# Review of antibody Fv variants against Gloeobacter violaceus putative pterin-4-alpha-carbinolamine dehydratase 1

The target was putative pterin-4-alpha-carbinolamine dehydratase 1 from Gloeobacter violaceus.

Target sequence: MNLTEQRCTACRPDAPRVGAAEIAELHPQIPAWRIVEIEGTPRLERQFRLRDFREAIAFTVRVGEEAEAEGHHPALLTEWGSVKVSWWTHAIAGLHRNDFVMAAKTDAIAAQVGAV

Starting Fv, numbered sequentially along each chain: VH: EVQLLESGGGLVQPGGSLRLSCAASGFTINDYLTSWVRQAPGKGLEWVSSISNKRGITYYADSVKGRFTISRDNSKNTLYLQMNSLRAEDTAVYYCARASNPLEDGPALFAVWGQGTTVTVSS VL: QAVLTQPASLSASPGASASLTCTLRSGISVGFKEIYWYQQKPGSPPQYLLRYLSDFVKQQGSGVPSRFSGSKDASANAGILLISGLQSEDEADYYCMILHRLNYVFGGGTKLTVL

The two are predicted to dock like this:
């Protein structure tokens, strides 16, 4: 089941967070992403390197456009030569399958434009 | 000097198969995103497929998904396109293209092009 | 509905300017799209010219003269390639391209004739 080919789905506020078994199934498709906990909320997080600030802004815009198209939005921290991308689902204060779908799409965008 | 040289084109019947090759020189193919772009006679450009540097993430146009497979052989510094279930509309000149080095030149998609190889799908 | 639409042909005189448009399909905003431009002369493969997201985020291809530039017309939902000081060697086919939903999408191309 290729995550990049999936679409985000509506997430009801009572939807369960992904469990350890589902994470073990999904995480191998996005191995560069870390699950980090920030203020009690688990997030998928990855830092991408770009040539300079202009290219970091360009990458930020590309991820933002895909987020808007899927209706699921990340945190993006853009610095000179770097973009740190974080995915989580606000409605459940944690990780949903949508976050893994978007992390995989973020990786695909990065690979198309040479972000490492 | 950076060069890309396509080969393997020819005449093939509908439903047939063909494998295109793109020999790279002057750079290491595994370090760059590389692509196939085609141009039907008298028509415009159409992206076919790409493969990312190192990780080998593959991308396909909808028109070729399930029929074409992009790959590379790092020991031969060569990009391949395996084309199966060929159709008349696959008739085109097939170009191999490489992205620029994003850390040195900024990201330019399809920055370096080969001269193309012609595929004709006809009975 | 084509994702990108370009006029089939355009003519302009030597020394004048040509403005080549690349119009995005309704539902895709030009404001968020980085527009890539390529030149193709007869019998030759395409060559990369430039890319344009905004005046802040843009790039000229290596060896491409500064008389080639990119811009956008938000009201027309279009990317624009401007070629100033036209020379006879600028006679070529010009393609725009965007990255959309992990696909690289080319416009149909514009044949520029320099008379």
């Amino acid at each position: 089941m290729n995550l990049t080919e999936q679409r985000c789905t509506a997430c009801r506020p009572d939807a369960p967070r992904v469990g350890a078994a589902e994470i073990a199934e999904l995480h191998p498709q996005i191995p560069a992403w870390r699950i980090v906990e920030i203020e009690g909320t688990p997030r998928l997080e990855r830092q991408f390197r770009l040539r300079d600030f202009r290219e970091a802004i360009a990458f930020t815009v590309r991820v933002g456009e895909e987020a808007e198209a899927e209706g699921h939005h990340p945190a993006l921290l853009t610095e000179w030569g770097s973009v740190k991308v974080s995915w989580w689902t606000h409605a459940i204060a944690g990780l949903h399958r949508n976050d893994f779908v978007m992390a995989a799409k973020t990786d695909a965008i990065a690979a198309q434009v040479g972000a490492v | 000097e950076v060069q890309l040289l396509e080969s393997g084109g020819g005449l093939v019947q509908p439903g047939g198969s063909l494998r295109l090759s793109c020999a790279a020189s002057g750079f290491t193919i595994n370090d760059y995103l590389t692509s196939w772009v085609r141009q039907a006679p008298g028509k415009g450009l159409e992206w076919v497929s790409s493969i990312s540097n190192k990780r080998g993430i593959t991308y396909y146009a909808d028109s070729v998904k399930g029929r074409f497979t992009i790959s590379r052989d790092n020991s031969k510094n060569t990009l391949y396109l395996q084309m199966n279930s060929l159709r008349a509309e696959d008739t085109a000149v097939y170009y191999c293209a490489r992205a620029s080095n994003p850390l040195e030149d900024g990201p330019a998609l399809f920055a370096v092009w080969g001269q193309g190889t012609t595929v004709t799908v006809s009975s | 509905q084509a994702v990108l639409t370009q006029p089939a042909s355009l003519s302009a005189s030597p020394g004048a300017s040509a403005s080549l448009t690349c119009t995005l399909r309704s539902g895709i905003s030009v404001g968020f799209k980085e527009i890539y431009w390529y030149q193709q002369k007869p019998g030759s493969p395409p060559q990369y010219l430039l890319r344009y997201l905004s005046d802040f985020v843009k790039q000229q291809g290596s060896g491409v003269p500064s008389r080639f530039s990119g811009s956008k017309d938000a009201s027309a939902n279009a990317g624009i390639l401007l070629i100033s000081g036209l020379q006879s060697e600028d006679e070529a086919d010009y393609y725009c391209m965007i990255l959309h939903r992990l696909n690289y999408v080319f416009g149909g191309g514009t044949k520029l004739t320099v008379l």

All structures and effects on binding described here came from computational prediction, not laboratory measurement.

## VH E104L

Against the starting baseline, VH E104L was predicted to bind about equally well. VH Glu104, in CDR-H3, had only grazed target Arg51, and the leucine made a backbone hydrogen bond to it. Such a bond needs no particular side chain, and the negative charge appeared dispensable. The mutation was not adopted.

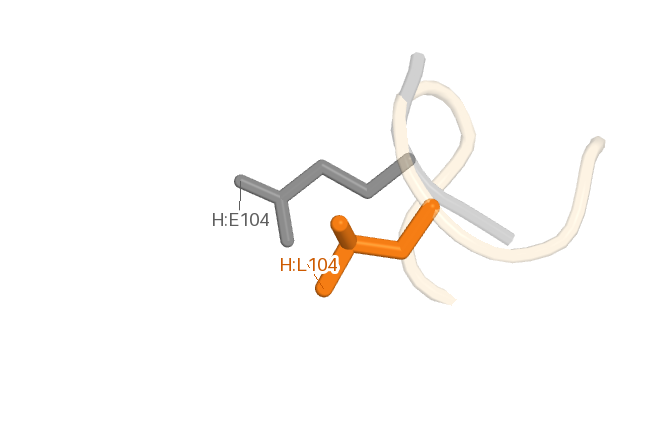
VH E104L is shown with the old side chain gray and the new one orange; target residues, blue in close-ups, are too distant to appear here. Throughout, dashed lines are the polar contacts of just the one model drawn; the text counts only contacts that most of the models share.

## VL R51G/L53I

When VL R51G/L53I went into the binder, predicted affinity fell sharply. Framework residue VL Arg51 had formed a salt bridge with target Glu55, despite lying near the like-charged target Arg62, and VL Leu53 in CDR-L2 had rested on target Val61. The variant could not be placed reliably. Glycine removes the charge and isoleucine branches closer to the backbone, so either could have been responsible. The baseline stayed.

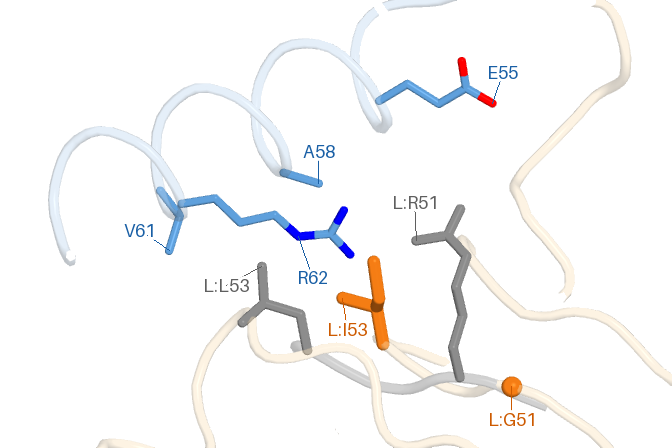
VL R51G/L53I is shown with target Glu55, Ala58, Val61 and Arg62.

## VL E34Q/L102I

The verdict on VL E34Q/L102I was greatly reduced predicted binding. VL Glu34 in CDR-L1 had formed a salt bridge with target Arg62. VL Leu102 in CDR-L3 had lain against target Ala108 and Ile109, with a backbone hydrogen bond to target Gln112. No dependable binding arrangement emerged, and the effects of neutralizing the acid and reshaping the hydrophobic side chain could not be separated. Both mutations were dropped.

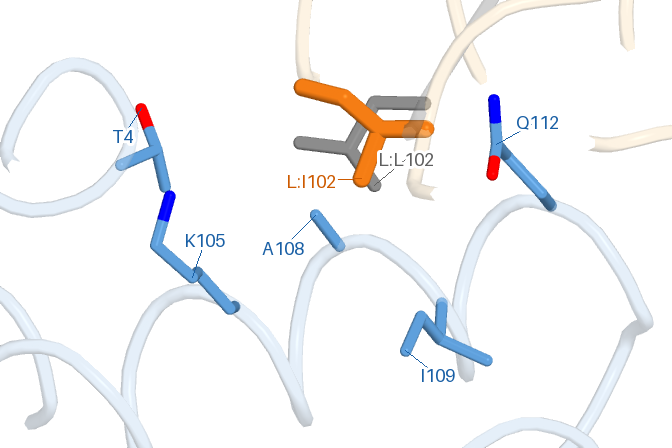
VL L102I is shown with target Thr4, Lys105, Ala108, Ile109 and Gln112.

## VH P102L / VL L102Q

Relative to the baseline, VH P102L / VL L102Q was predicted to bind worse. In CDR-H3, leucine kept the proline's contact with target Gly114 and added target Leu50. VL Gln102 retained target Ala108 and the backbone bond to target Gln112 but lost target Ile109. A long polar side chain may have suited that hydrophobic spot poorly, although neither mutation was tested alone. Neither was kept.

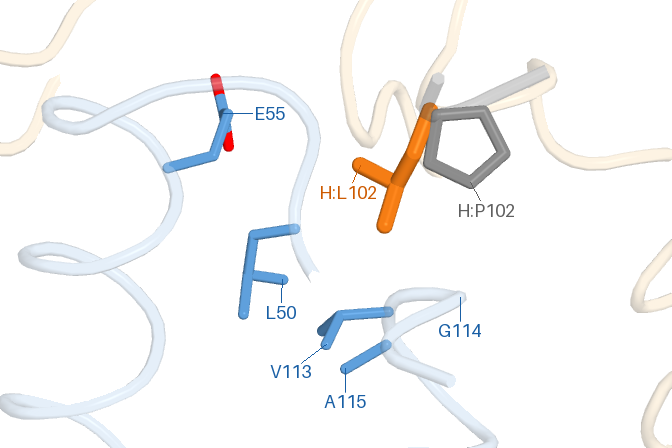
VH P102L is shown with target Leu50, Glu55, Val113, Gly114 and Ala115.

## VH Y59N/E104W

With VH Y59N/E104W in the binder, modelled affinity dropped steeply. VH Tyr59 in CDR-H2 had covered target Ala108 and Gln112 and hydrogen-bonded to the backbone of that alanine, whereas VH Glu104 had been peripheral. The variant's position on the target was uncertain. Asparagine may have been too short to replace the ring, or tryptophan too bulky for the loop. The baseline was unchanged.

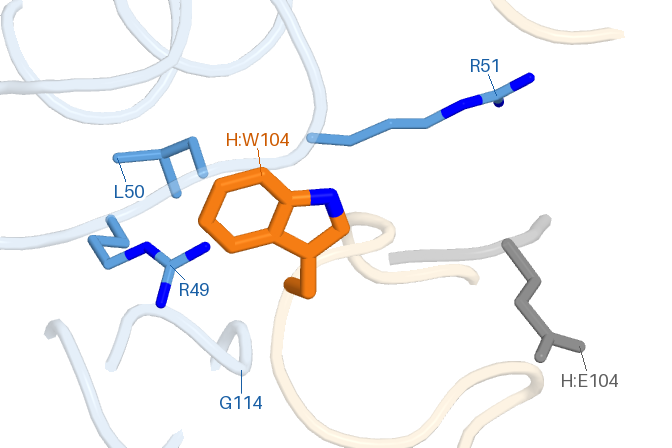
VH E104W, laid onto the earlier design's pose, is shown with target Arg49, Leu50, Arg51 and Gly114.

## VH P102F / VL L102S

The computed verdict on VH P102F / VL L102S was essentially unchanged binding. VH Phe102 reached target Gln112 and Val113 as well as Gly114. VL Ser102 gave up the packing against target Ala108 and Ile109 but kept the backbone bond to target Gln112. A gain may have offset a loss; in any case, VL Leu102 was replaceable in this pairing. The variant was not carried forward.

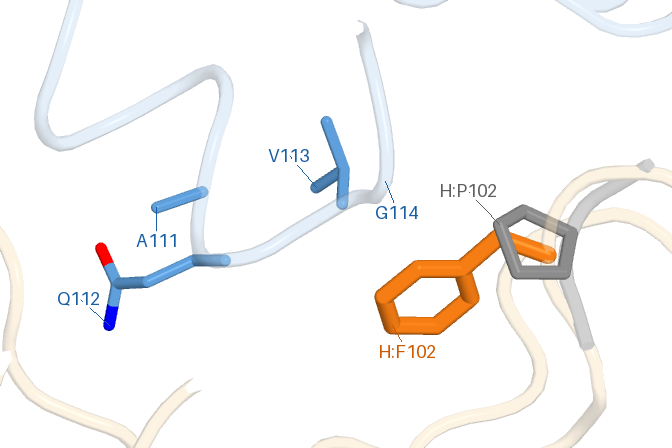
VH P102F is shown with target Ala111, Gln112, Val113 and Gly114.

## VL Y104F

Compared with the baseline, VL Y104F was predicted to bind better. The CDR-L3 tyrosine had both packed against and hydrogen-bonded to target Gln112, and phenylalanine kept only the packing. The ring therefore seemed to be the useful part. A hydroxyl at an interface must shed water, and its bond may not have repaid that cost. This variant became the baseline.

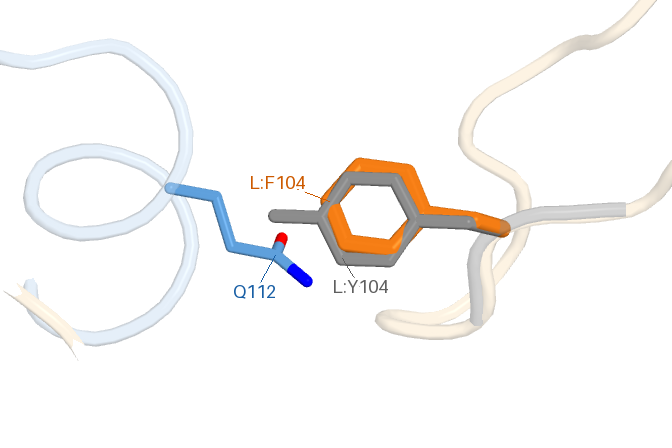
VL Y104F is shown with target Gln112.

## VH P102Y / VL L99Y

Introducing VH P102Y / VL L99Y lowered predicted affinity severely. In the baseline, VH Pro102 had only brushed target Arg51 and Gly114, while VL Leu99 in CDR-L3 sat against target Gln112. The variant gave no trustworthy complex. An aromatic ring at VH 102 had been tolerated in another pairing, so crowding at VL 99 was a plausible but unproven cause. Both mutations were discarded.

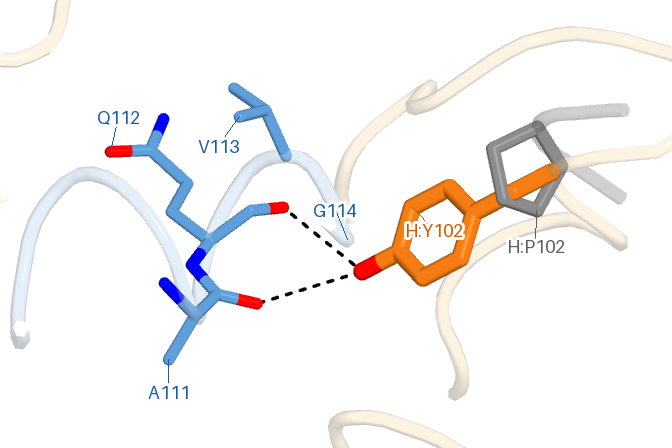
VH P102Y is shown with target Ala111, Gln112, Val113 and Gly114.

## VH P107N / VL F56M

For VH P107N / VL F56M, the verdict was much weaker predicted binding. VH Pro107 in CDR-H3 had contacted target Glu55 and Val113. Asparagine lost the glutamate but stayed against the valine and hydrogen-bonded to its backbone. In CDR-L2, methionine preserved the backbone bond to target Arg54 but lost the phenylalanine's packing against target Phe53 and Arg54. The new polar bond apparently could not make up for the lost ring contacts, and the baseline stood.

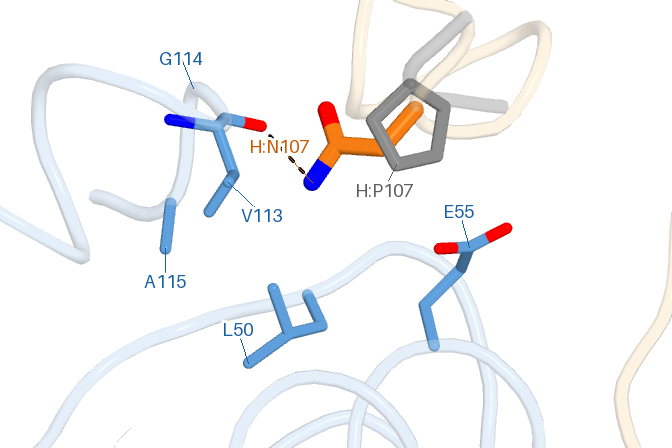
VH P107N is shown with target Leu50, Glu55, Val113, Gly114 and Ala115.

## VH I57Q / VL L99E

Set against the baseline, VH I57Q / VL L99E was computed to bind worse. VH 57 in CDR-H2 only skimmed target Ala111 with either side chain. VL Glu99 exchanged the leucine's contact with target Gln112 for packing and a salt bridge with target Arg62, close to the like-charged target Glu65. Meanwhile, VL Glu34 and VL Tyr36 lost their bonds to that arginine. The new salt bridge may thus have displaced existing interactions while adding repulsion. The pair was not kept.

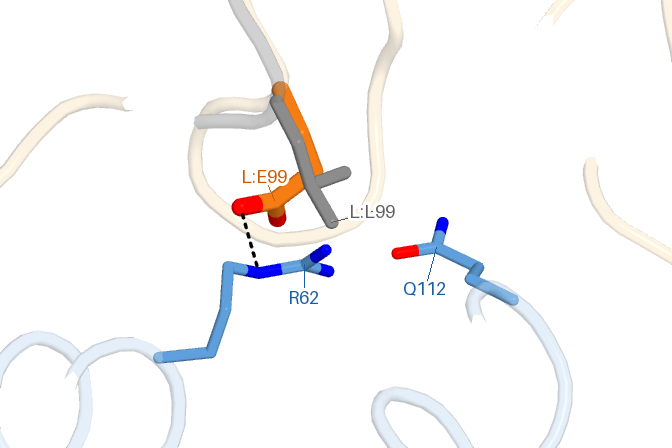
VL L99E is shown with target Arg62 and Gln112.

## VH E104L/P107Y

When VH E104L/P107Y was put into the binder, predicted affinity rose. VH 104 made a backbone hydrogen bond to target Arg51 both before and after. Where the proline had touched target Glu55 and Val113, VH Tyr107 lay across target Gln112, Val113 and Gly114. It also hydrogen-bonded to the backbone of target Gln112 and, through its own backbone, to target Glu55. Elsewhere, VL Phe32 gained contact with target Val61.

Since VH E104L alone had been neutral on the starting design, the tyrosine's broader packing and hydrogen bonds probably supplied the gain. Both mutations entered the baseline.

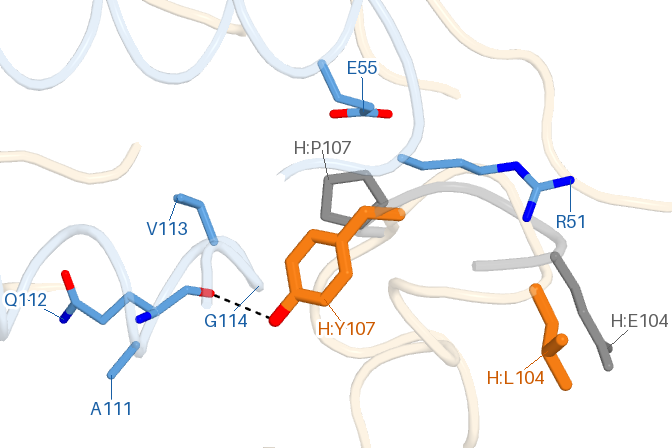
VH E104L/P107Y is shown with target Arg51, Glu55, Ala111, Gln112, Val113 and Gly114.

## VH R55Y / VL R101Y

The verdict on VH R55Y / VL R101Y was a large loss of predicted binding. VH Arg55 in CDR-H2 had formed a salt bridge with target Asp107. VL Arg101 in CDR-L3 had bridged to target Glu66 and Glu70 and packed against target Glu66 and Ala69. Both also lay near positive target residues, the first near Arg46 and the second near Arg7 and Lys105. The double tyrosine variant found no convincing placement, suggesting that the salt bridges together outweighed any repulsion. The arginines stayed.

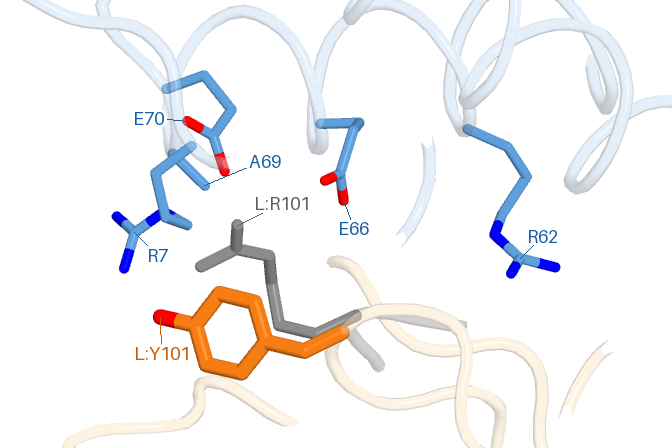
VL R101Y is shown with target Arg7, Arg62, Glu66, Ala69 and Glu70.

## VH K54G / VL L99F

Next to the baseline, VH K54G / VL L99F was predicted to bind far worse. VH 54 in CDR-H2 had no stable target contact in either form. VL Leu99 had by now been touching target Arg62 and Gln112, whereas phenylalanine touched target Ile109 and Gln112. VH Tyr107 lost its packing against target Gln112, although VH Tyr59 gained target Ala111 and VL Arg101 was no longer near target Lys105. The larger ring may have disturbed its neighbors, or glycine may have loosened CDR-H2. Neither mutation was retained.

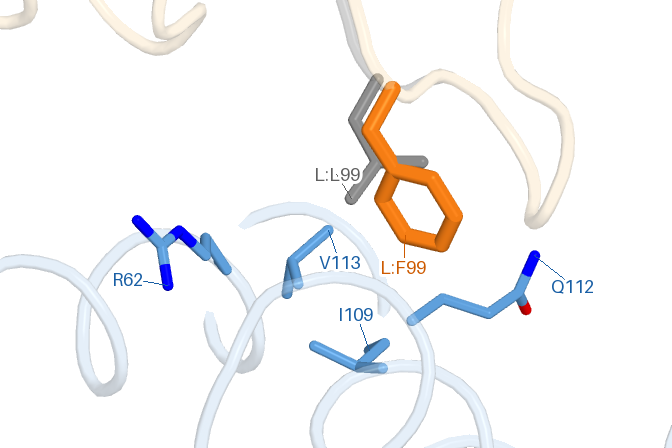
VL L99F is shown with target Arg62, Ile109, Gln112 and Val113.

## VH N53A/L109P

Adding VH N53A/L109P raised modelled affinity. VH 53 in CDR-H2 made no lasting target contact before or after, and VH 109 in CDR-H3 remained at the fringe of target Gln112. Their own contacts did not explain the result. VH Arg55 gained a hydrogen bond to the backbone of target Gln29, which might reflect an altered loop shape. The pair was carried into the baseline.

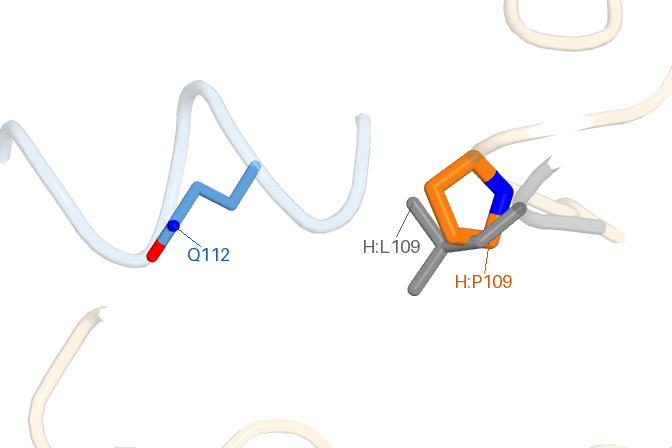
VH L109P is shown with target Gln112.

## VL F32Y/F104Y

The predicted verdict on VL F32Y/F104Y was reduced binding. VL Phe32 in CDR-L1 had packed against target Val61 and Glu65, which tyrosine scarcely reached. The restored VL Tyr104 stayed against target Gln112 and hydrogen-bonded to its backbone. The result agreed with the earlier preference for phenylalanine at VL 104, and looser packing at VL 32 may have added to the loss. Both phenylalanines stayed.

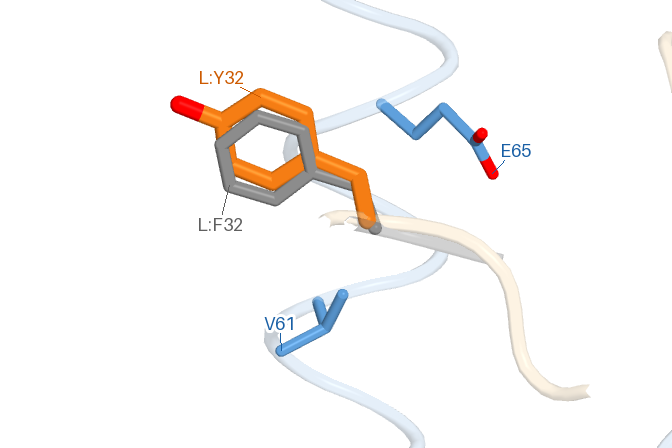
VL F32Y is shown with target Val61 and Glu65.

## VH Y59H/L103F

Once VH Y59H/L103F was in the binder, predicted affinity fell a long way. VH His59 still packed against target Ala108 and Gln112 but lost the bond to the alanine's backbone. In CDR-H3, VH Leu103 had hardly met target Arg51, while phenylalanine contacted target Arg49, Leu50, Arg51 and Val116. VH Ser52 also gained target Ala111, and VH Arg55 gained target Pro31. Despite this wider contact, the missing hydrogen bond or strain from the added ring may have dominated. The baseline was kept.

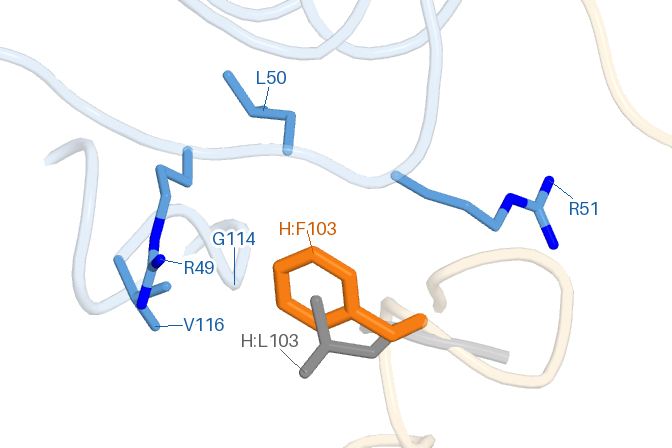
VH L103F is shown with target Arg49, Leu50, Arg51, Gly114 and Val116.

## VH L103A

Against the baseline, VH L103A was predicted to be roughly equivalent. The leucine's marginal contact with target Arg51 gave way to a backbone hydrogen bond from alanine, suggesting that the larger side chain had contributed little. The mutation was not adopted.

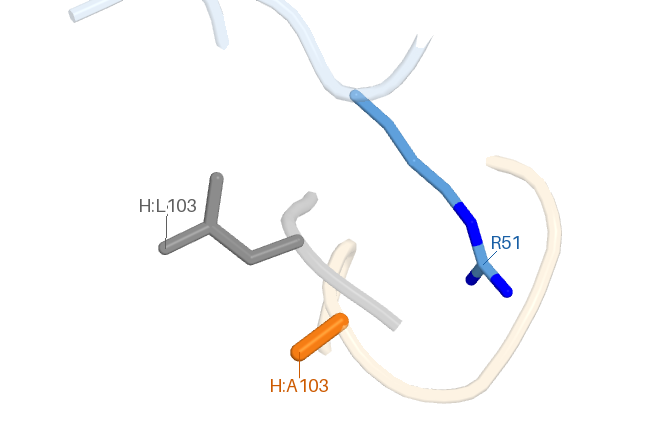
VH L103A is shown with target Arg51.

## VH N53A/E104L/P107Y/L109P with VL Y104F

The best design overall combined VH N53A/E104L/P107Y/L109P with VL Y104F. It was predicted to bind far better than the starting Fv, and its interface was modelled with confidence.

Final sequence: VH: EVQLLESGGGLVQPGGSLRLSCAASGFTINDYLTSWVRQAPGKGLEWVSSISAKRGITYYADSVKGRFTISRDNSKNTLYLQMNSLRAEDTAVYYCARASNPLLDGYAPFAVWGQGTTVTVSS VL: QAVLTQPASLSASPGASASLTCTLRSGISVGFKEIYWYQQKPGSPPQYLLRYLSDFVKQQGSGVPSRFSGSKDASANAGILLISGLQSEDEADYYCMILHRLNFVFGGGTKLTVL

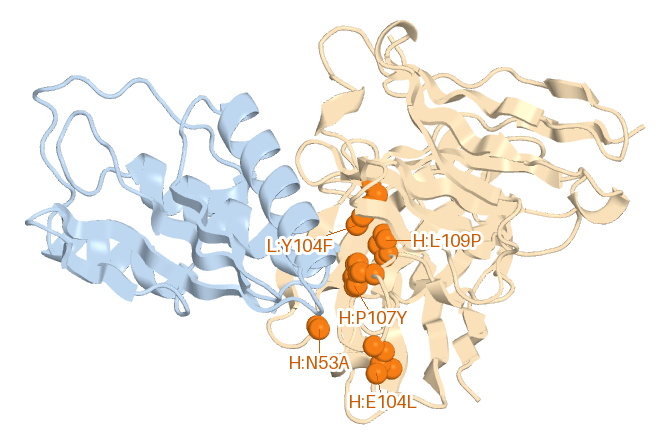
The whole final complex is shown with the target pale blue, the binder pale orange and the side chains that differ from the start as orange spheres.

## What the predictions favored for this target

The predictions favored aromatic and aliphatic side chains around target Ala108 to Gly114, centered on Gln112. The clearest preference was phenylalanine over tyrosine at VL 104, followed by tyrosine at VH 107, which combined packing with hydrogen bonds. VH Leu33, VH Tyr59, VH Pro102, VL Leu99 and VL Leu102 completed this patch.

Along the target helix from Phe53 to Glu70, the favored design used hydrophobic packing from VL Phe32, Leu53, Phe56 and Val57. Positive side chains met the target's acids: VL Arg51 with Glu55, VL Lys33 with Glu65, VL Arg101 with Glu66 and Glu70, and, on the other helix, VH Arg55 with Asp107. The starting bonds from VL Glu34 and Tyr36 to target Arg62 were no longer among the final contacts. Alanine at VH 103 and leucine at VH 104 were tolerated.

The predictions argued against aromatic or acidic residues at VL 99, smaller replacements for VH Tyr59 or VL Phe56, and removal of the salt-bridging arginines, although each warning came from paired mutations. Added contacts alone were a poor guide, since several variants that gained new ones while disturbing established ones had weaker predicted binding.